# Nanobody variants against acylphosphatase

A methionine stands out from a helix of acylphosphatase, the target here, amid leucines, a second methionine and acidic residues. A neighbouring helix adds basic side chains to the site.

Target sequence: MAEQIKSASRERMTILGDVDAVSFVPWIRRHAAKLGLVQTISSTSTGRIELDVAGPVELIDMMEMGCSLGPIDVWVEAIHRAPIKGETG

Starting nanobody: QVQLQESGGGLVQPGGSLRLSCAASGFTISSNGMSWVRQAPGKGLEVVSDILSSGGTTTYADSVRGRFTISRDNAKNTLYLQMNSLKPEDTAVYYCFKPGRQTSGNPELYRGPGTQVTVSS

In silico complex, binder last:
Amino acid sequence: MAEQIKSASRERMTILGDVDAVSFVPWIRRHAAKLGLVQTISSTSTGRIELDVAGPVELIDMMEMGCSLGPIDVWVEAIHRAPIKGETG
Amino acid sequence: QVQLQESGGGLVQPGGSLRLSCAASGFTISSNGMSWVRQAPGKGLEVVSDILSSGGTTTYADSVRGRFTISRDNAKNTLYLQMNSLKPEDTAVYYCFKPGRQTSGNPELYRGPGTQVTVSS
């Protein structure tokens, strides 16, 4: 079977909930790195974290699952994903 | 329909080993990323290990790196977690997880009922 090369996707992931713990952003960065995803935290505010992720869709799916579980000291109520359009280099 | 069934848990002394199995049905495990996730008594869920659909990329929580190994047998549609050098802090219910597709709202995750691992002297 020929190896399928998956196109990189770019998505904005919005994480909502009791997510203000100081450990969560470092955890997000580490988990994305373990998966091999490129991530950029685009904003943080009370109860809300936005990040851009880039990589194969399977990895983004795994990242979403990991974020929904998070480290023990957060509570994630919802995660929204949207494609990022119109990127220029 | 997606179904996952964990097995292989038990009572073991510190330093011991266990191998967990997760039999999957309703989907092909080789076409999916899969994870082991644990819940210690009175605690939340912790991602222990991930394996990507290609099987070549695996991740581990820092607390288990070097001691646990995730693997799968595609012919048996079964995911494994080899747990060596077990410690009392590894005591937990262990679940295998399959991520579902999420476009908006609450994440969709599939898991089995779990298997209890107890590490005690």

Every structure and binding outcome here comes from prediction, not from measurement. Numbering runs sequentially along each chain, without an antibody scheme.

That methionine is the target's M62. At the start, the binder's CDR2 loop lies against it and target E58 and L59, while CDR3 covers target M65 and L69. Each mutant is compared with the parent, the best design so far.

## L to W at position 52, P to E at position 107

How do these two changes rate for predicted binding? Neutral, most likely, so the starting design remains the parent.

In CDR2, L52 rests against target E58 and L59. W52 keeps L59, reaches target P56 and hydrogen-bonds to E58. In CDR3, P107 lies against target S68, whereas E107 finds no lasting partner. A gain may offset a loss, but the two cannot be separated.

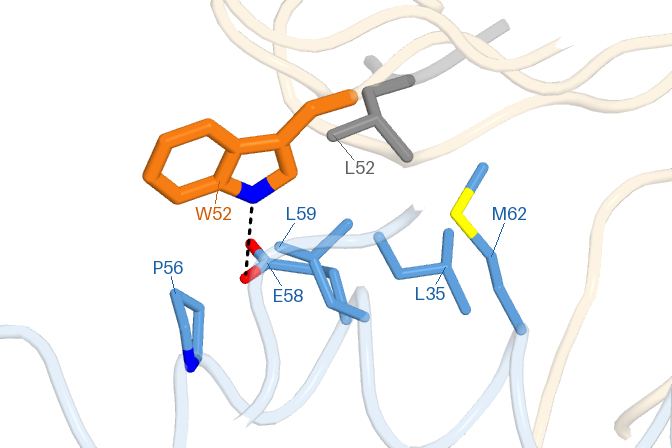
L to W at position 52 near target P56, E58 and L59, with the old side chain gray, the new one orange and target residues blue. Each close-up shows one of several predicted models, with close polar atoms joined by dashes; only those that persist from model to model count as bonds in the text.

## L to N at position 52

If N52 were the only difference from the parent, would binding remain the same? No, it is predicted to increase greatly, and this mutant becomes the parent.

Where leucine leans on target E58 and L59, asparagine only grazes them and M62, while binder T57 settles against target L35. A compact polar side chain may suit this acidic edge better and let CDR2 seat differently.

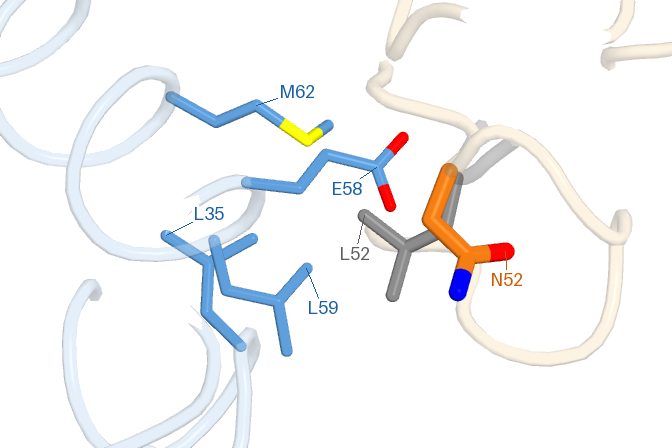
L to N at position 52, with target L35, E58, L59 and M62.

## M to F at position 34, L to P at position 109

Weaker or stronger: the binder with F34 and P109? Weaker, by prediction, so the pair is dropped.

CDR1 position 34 skims target M62 with either side chain. In CDR3, L109 has no stable contact in this parent, and P109 just brushes target M65. Binder T57 loses target L35. Proline may constrain the loop awkwardly, though neither change is isolated.

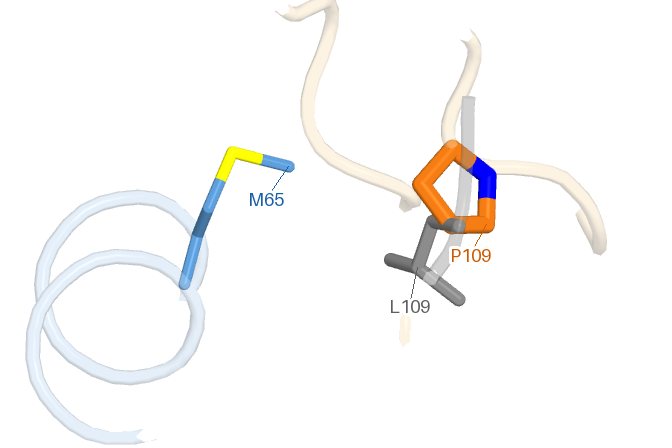
L to P at position 109, with target M65.

## R to E at position 101

How does E101 rate as a change to predicted binding? Very harmful, most likely, and the parent stays.

R101 in CDR3 sits near the like charge of target R81, so a reversal looks attractive on paper. Yet the mutant cannot be placed reliably on the target. Repulsion from target D61 and E64 is one possible cause, which no contacts confirm.

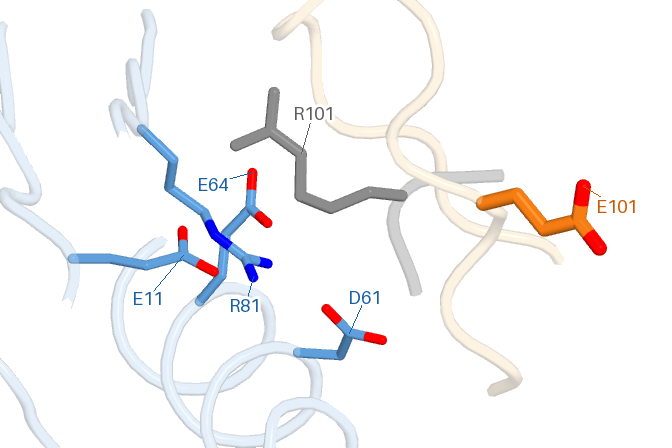
R to E at position 101, laid onto the parent's pose, with target E11, D61, E64 and R81.

## I to F at position 29, M to F at position 34

If F29 and F34 were the only differences, would binding remain the same? No, it is expected to increase, and both pass into the new parent.

Both lie in CDR1. Before and after, position 29 has no steady hold on the target and position 34 hardly reaches target M62. Elsewhere, binder T57 moves from target L35 to L59, binder L109 gains target L69, and binder R65 is no longer near the like charge of target R30. The benefit may come indirectly, through the nanobody's internal packing, and belongs to the pair.

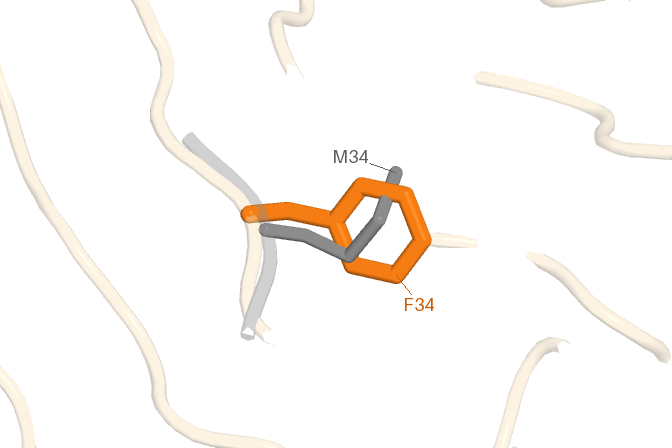
M to F at position 34, with no target residue close enough to draw.

## T to S at position 57

Weaker or stronger: the binder with S57? Much weaker in the prediction, so T57 stays.

The CDR2 threonine presses against target L59, while serine makes only glancing contact with target L35. Serine keeps the hydroxyl but lacks the methyl group, which suggests that this small nonpolar surface matters beside the target's leucines.

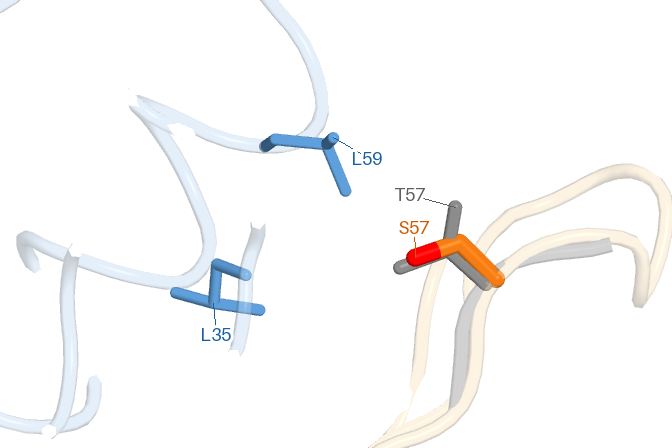
T to S at position 57, with target L35 and L59.

## K to I at position 98

How does I98 rate for modelled binding? Very harmful, most likely, and it is not kept.

K98 in CDR3 scarcely meets target M65, yet with isoleucine no dependable complex emerges. So faint a contact does not explain the loss. The lysine may instead support the loop's shape.

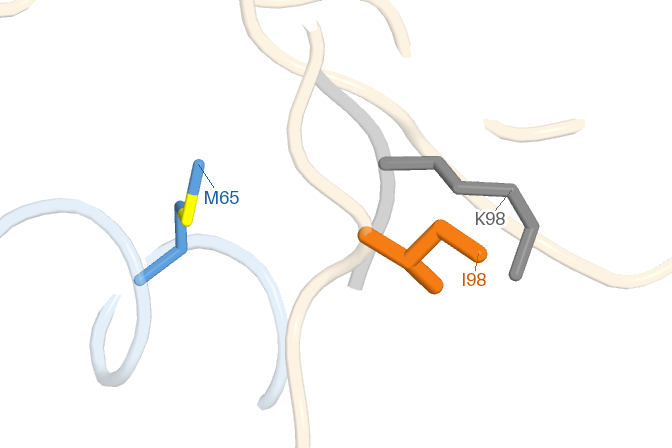
K to I at position 98, with target M65.

## G to R at position 33, D to E at position 50

If R33 and E50 were the only differences, would binding remain the same? No, it is predicted to fall sharply, and the parent stands.

G33 in CDR1 lightly touches target E58 and M62, and D50 in CDR2 rests on M62. The mutant has no convincing docked arrangement. Two longer, charged side chains may crowd the methionine, although either alone could be responsible.

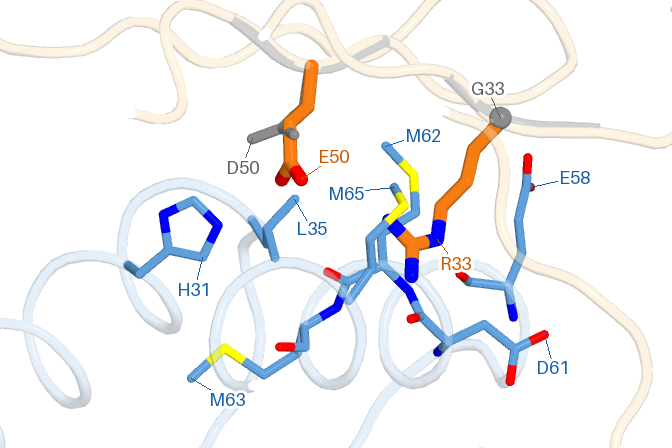
G to R at position 33 and D to E at position 50, laid onto the parent's pose, with target H31, E58, D61, M62 and M65.

## F to W at position 34

Weaker or stronger: the binder with W34? Weaker, as computed, so F34 remains.

Either CDR1 residue only grazes target M62. In CDR3, P99 gains target M62, but L109 loses target L69, and R101 comes up against the like-charged target R81. The larger ring may disturb the loops from within.

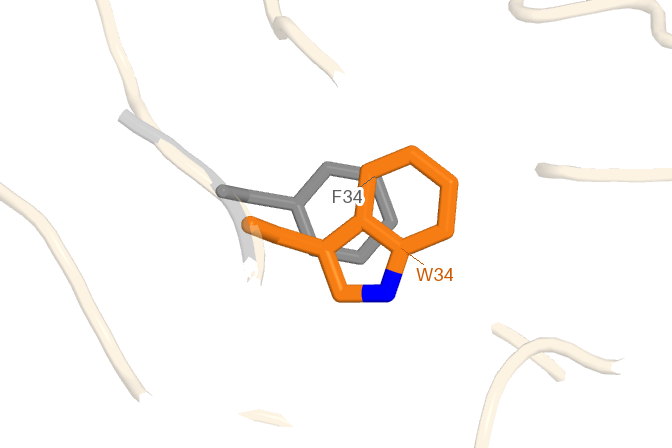
F to W at position 34, with no target residue near enough to show.

## S to T at position 35

How does T35 rate as a change to predicted binding? Harmful, most likely, and serine is retained.

S35 in CDR1 skims target M62 and M65. Threonine sits more firmly against M65, but the binder's framework V37 loses target L69. The added methyl may make one contact at the expense of the wider fit.

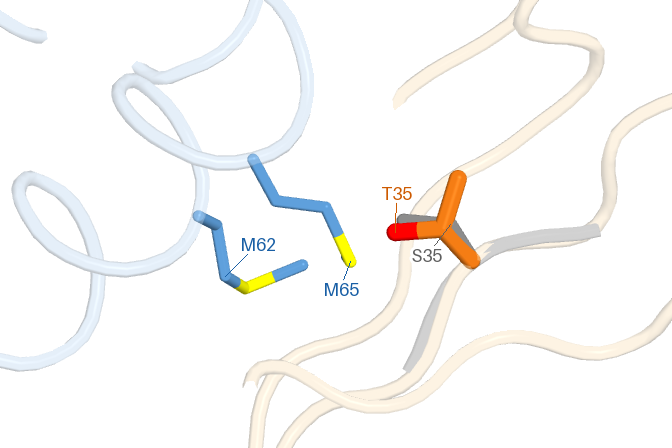
S to T at position 35, with target M62 and M65.

## G to Y at position 33

If Y33 were the only difference from the parent, would binding remain the same? No, it is predicted to increase, making this mutant the parent.

Glycine hardly reaches target E58 and M62. Tyrosine extends from CDR1 across target D61, M62 and M65 and hydrogen-bonds to the D61 backbone. Binder N52 takes over from D50 against M62, and binder V37 loses target L69. Aromatic rings pair well with methionine, and this packing, with the hydrogen bond, plausibly outweighs the losses.

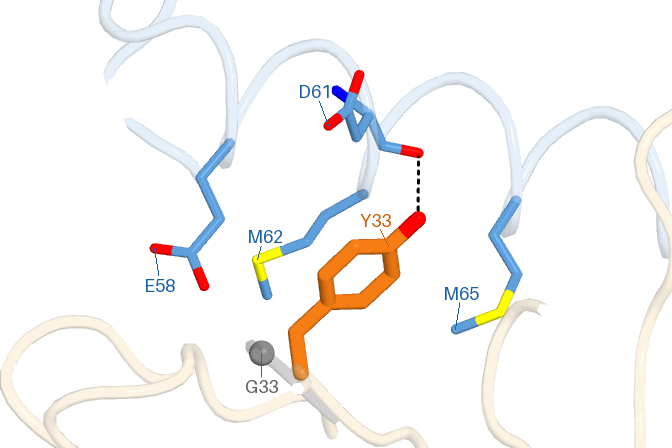
G to Y at position 33, with target E58, D61, M62 and M65.

## N to K at position 52

Weaker or stronger: the binder with K52? Far weaker, by prediction, so N52 stays.

In this parent, the CDR2 asparagine nestles against target M62. With lysine, the binder's placement becomes uncertain. Despite the opposite charge of target E58 nearby, a long charged side chain may not fit here.

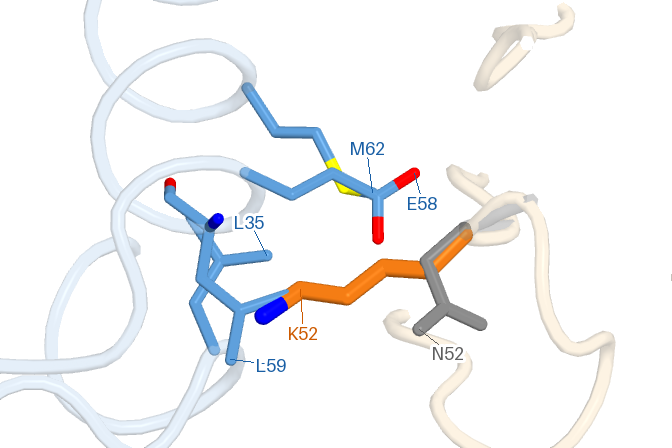
N to K at position 52, laid onto the parent's pose, with target L35, E58, L59 and M62.

## P to A at position 107, L to P at position 109

How do A107 and P109 together rate for computed binding? Harmful, most likely, and neither is carried forward.

In CDR3, P107 lies against target E64, and L109 covers target M65 and L69. A107 holds no steady contact, and P109 merely brushes M65. Lost packing is a likely cause, though each change's share is unknown.

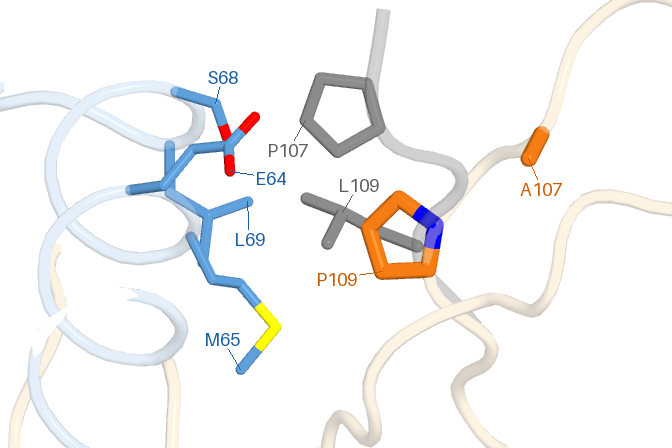
P to A at position 107 and L to P at position 109, with target E64, M65, S68 and L69.

## Y to A at position 33

If A33 were the only difference, would binding remain the same? No, it is expected to decrease greatly, so tyrosine stays.

Alanine still meets target M62, as binder D50 now does again. However, CDR1 gives up the tyrosine's packing against target D61 and M65, along with its hydrogen bond. A methyl group appears too short to span this stretch of helix.

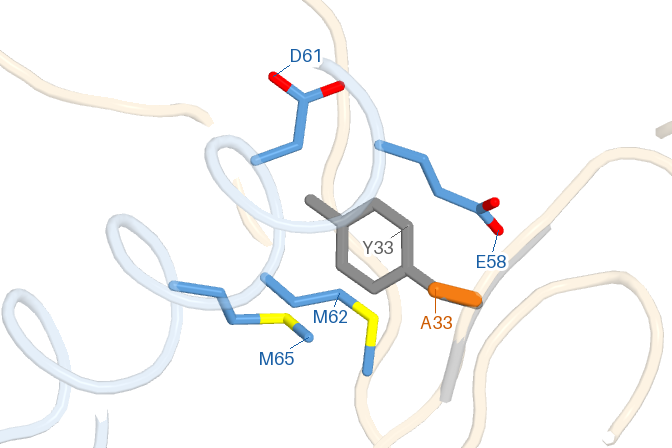
Y to A at position 33, with target E58, D61, M62 and M65.

## N to I at position 52

Weaker or stronger: the binder with I52? Much weaker, as modelled, and the parent is unchanged.

Isoleucine keeps asparagine's contact with target M62 and adds target E58, so the amount of contact does not explain the result. As with leucine at this CDR2 position, a nonpolar side chain beside the glutamate may be a poor match.

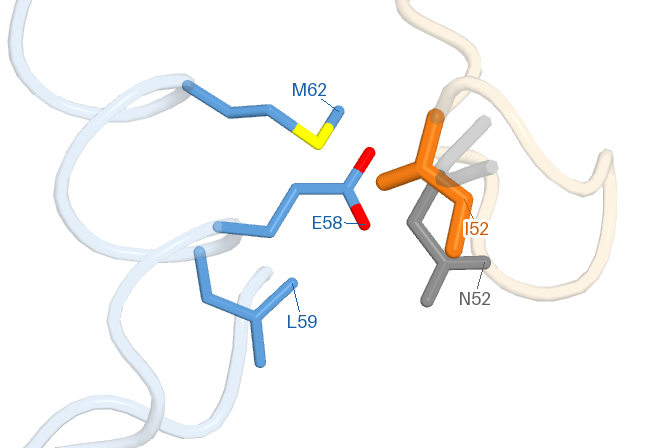
N to I at position 52, with target E58, L59 and M62.

## F to M at position 34, T to Y at position 59

How do M34 and Y59 together rate for predicted binding? Very harmful, most likely, and both are dropped.

The parent's F34 in CDR1 only skims target M65, while its T59 in CDR2 fits against target K34 and L35. No trustworthy complex is obtained for the mutant. Tyrosine may be too bulky there, but the loss of phenylalanine could also contribute.

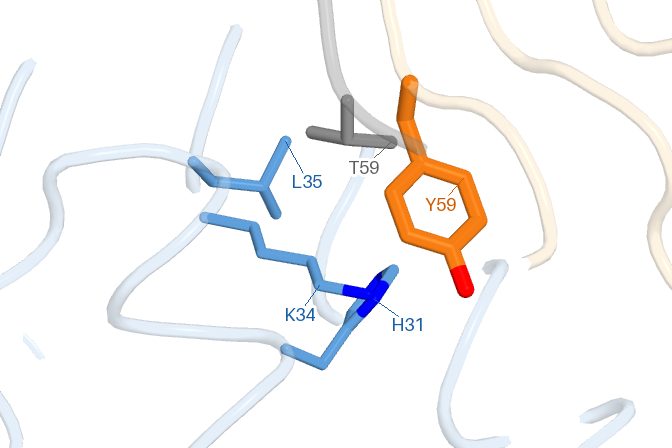
T to Y at position 59, with target H31, K34 and L35.

## Y to F at position 33, S to R at position 35

If F33 and R35 were the only differences, would binding remain the same? No, it is predicted to drop steeply, and the parent stands.

In CDR1, Y33 hydrogen-bonds to the backbone of target D61, and S35 just reaches target M65. The mutant finds no reliable position on the target. Phenylalanine lacks the bonding hydroxyl, and arginine may crowd the methionines, but the two effects cannot be told apart.

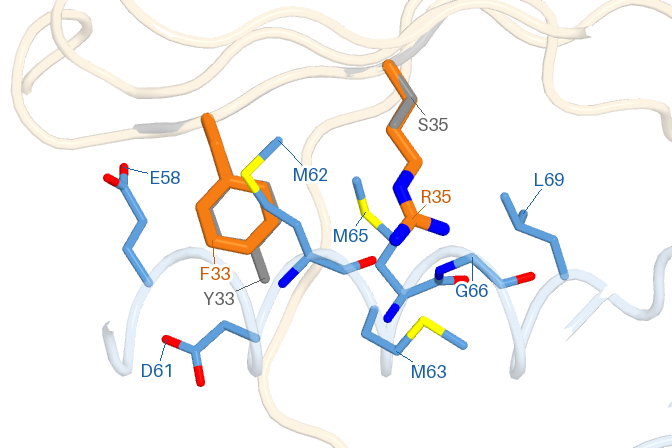
Y to F at position 33 and S to R at position 35, laid onto the parent's pose, with target D61, M62, M65 and L69.

## The final design

The best design overall carries I to F at position 29, G to Y at position 33, M to F at position 34 and L to N at position 52. It ranks far above the start in predicted binding, and its interface is modelled with confidence.

Final sequence: QVQLQESGGGLVQPGGSLRLSCAASGFTFSSNYFSWVRQAPGKGLEVVSDINSSGGTTTYADSVRGRFTISRDNAKNTLYLQMNSLKPEDTAVYYCFKPGRQTSGNPELYRGPGTQVTVSS

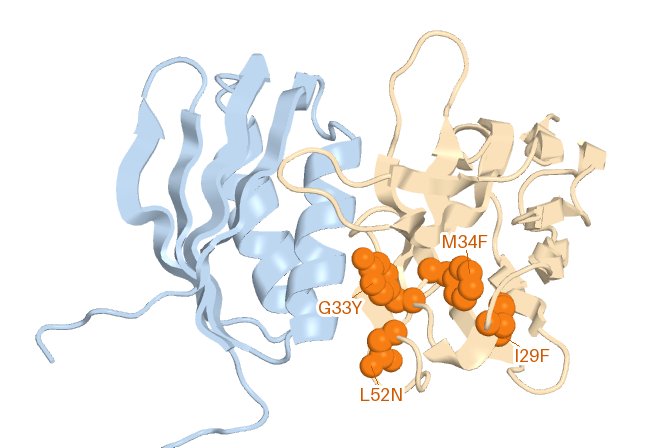
The whole final complex, with the target pale blue, the binder pale orange and side chains that differ from the start as orange spheres.

## What this target wants from a binder

The predictions favor covering the target's methionine-bearing helix with aromatic and nonpolar side chains. Binder Y33 spans target D61, M62 and M65 and adds a hydrogen bond to the backbone. From CDR3, F97, P99 and L109 cover target M65 and L69 between them, while P107 meets target E64.

In CDR2 they favor compact residues: neutral, polar N52 against target M62, T57 against target L59, and T59 against target K34 and L35. Polar links, mostly untested here, complete the modelled interface. Binder D50, S53 and the Y60 backbone hydrogen-bond to target H31, E58 and K34 respectively, and binder D62 forms salt bridges with target R30 and K34.

They also favor keeping the binder's F29 and F34 as a pair, along with S35, K98 and R101, although these make little direct contact. They argue against leucine, isoleucine or lysine at position 52, glycine or alanine at 33, serine at 57, and extra bulk at 34 or 35. Proline at 109 and tyrosine at 59 also look best avoided, though each appears only alongside another change.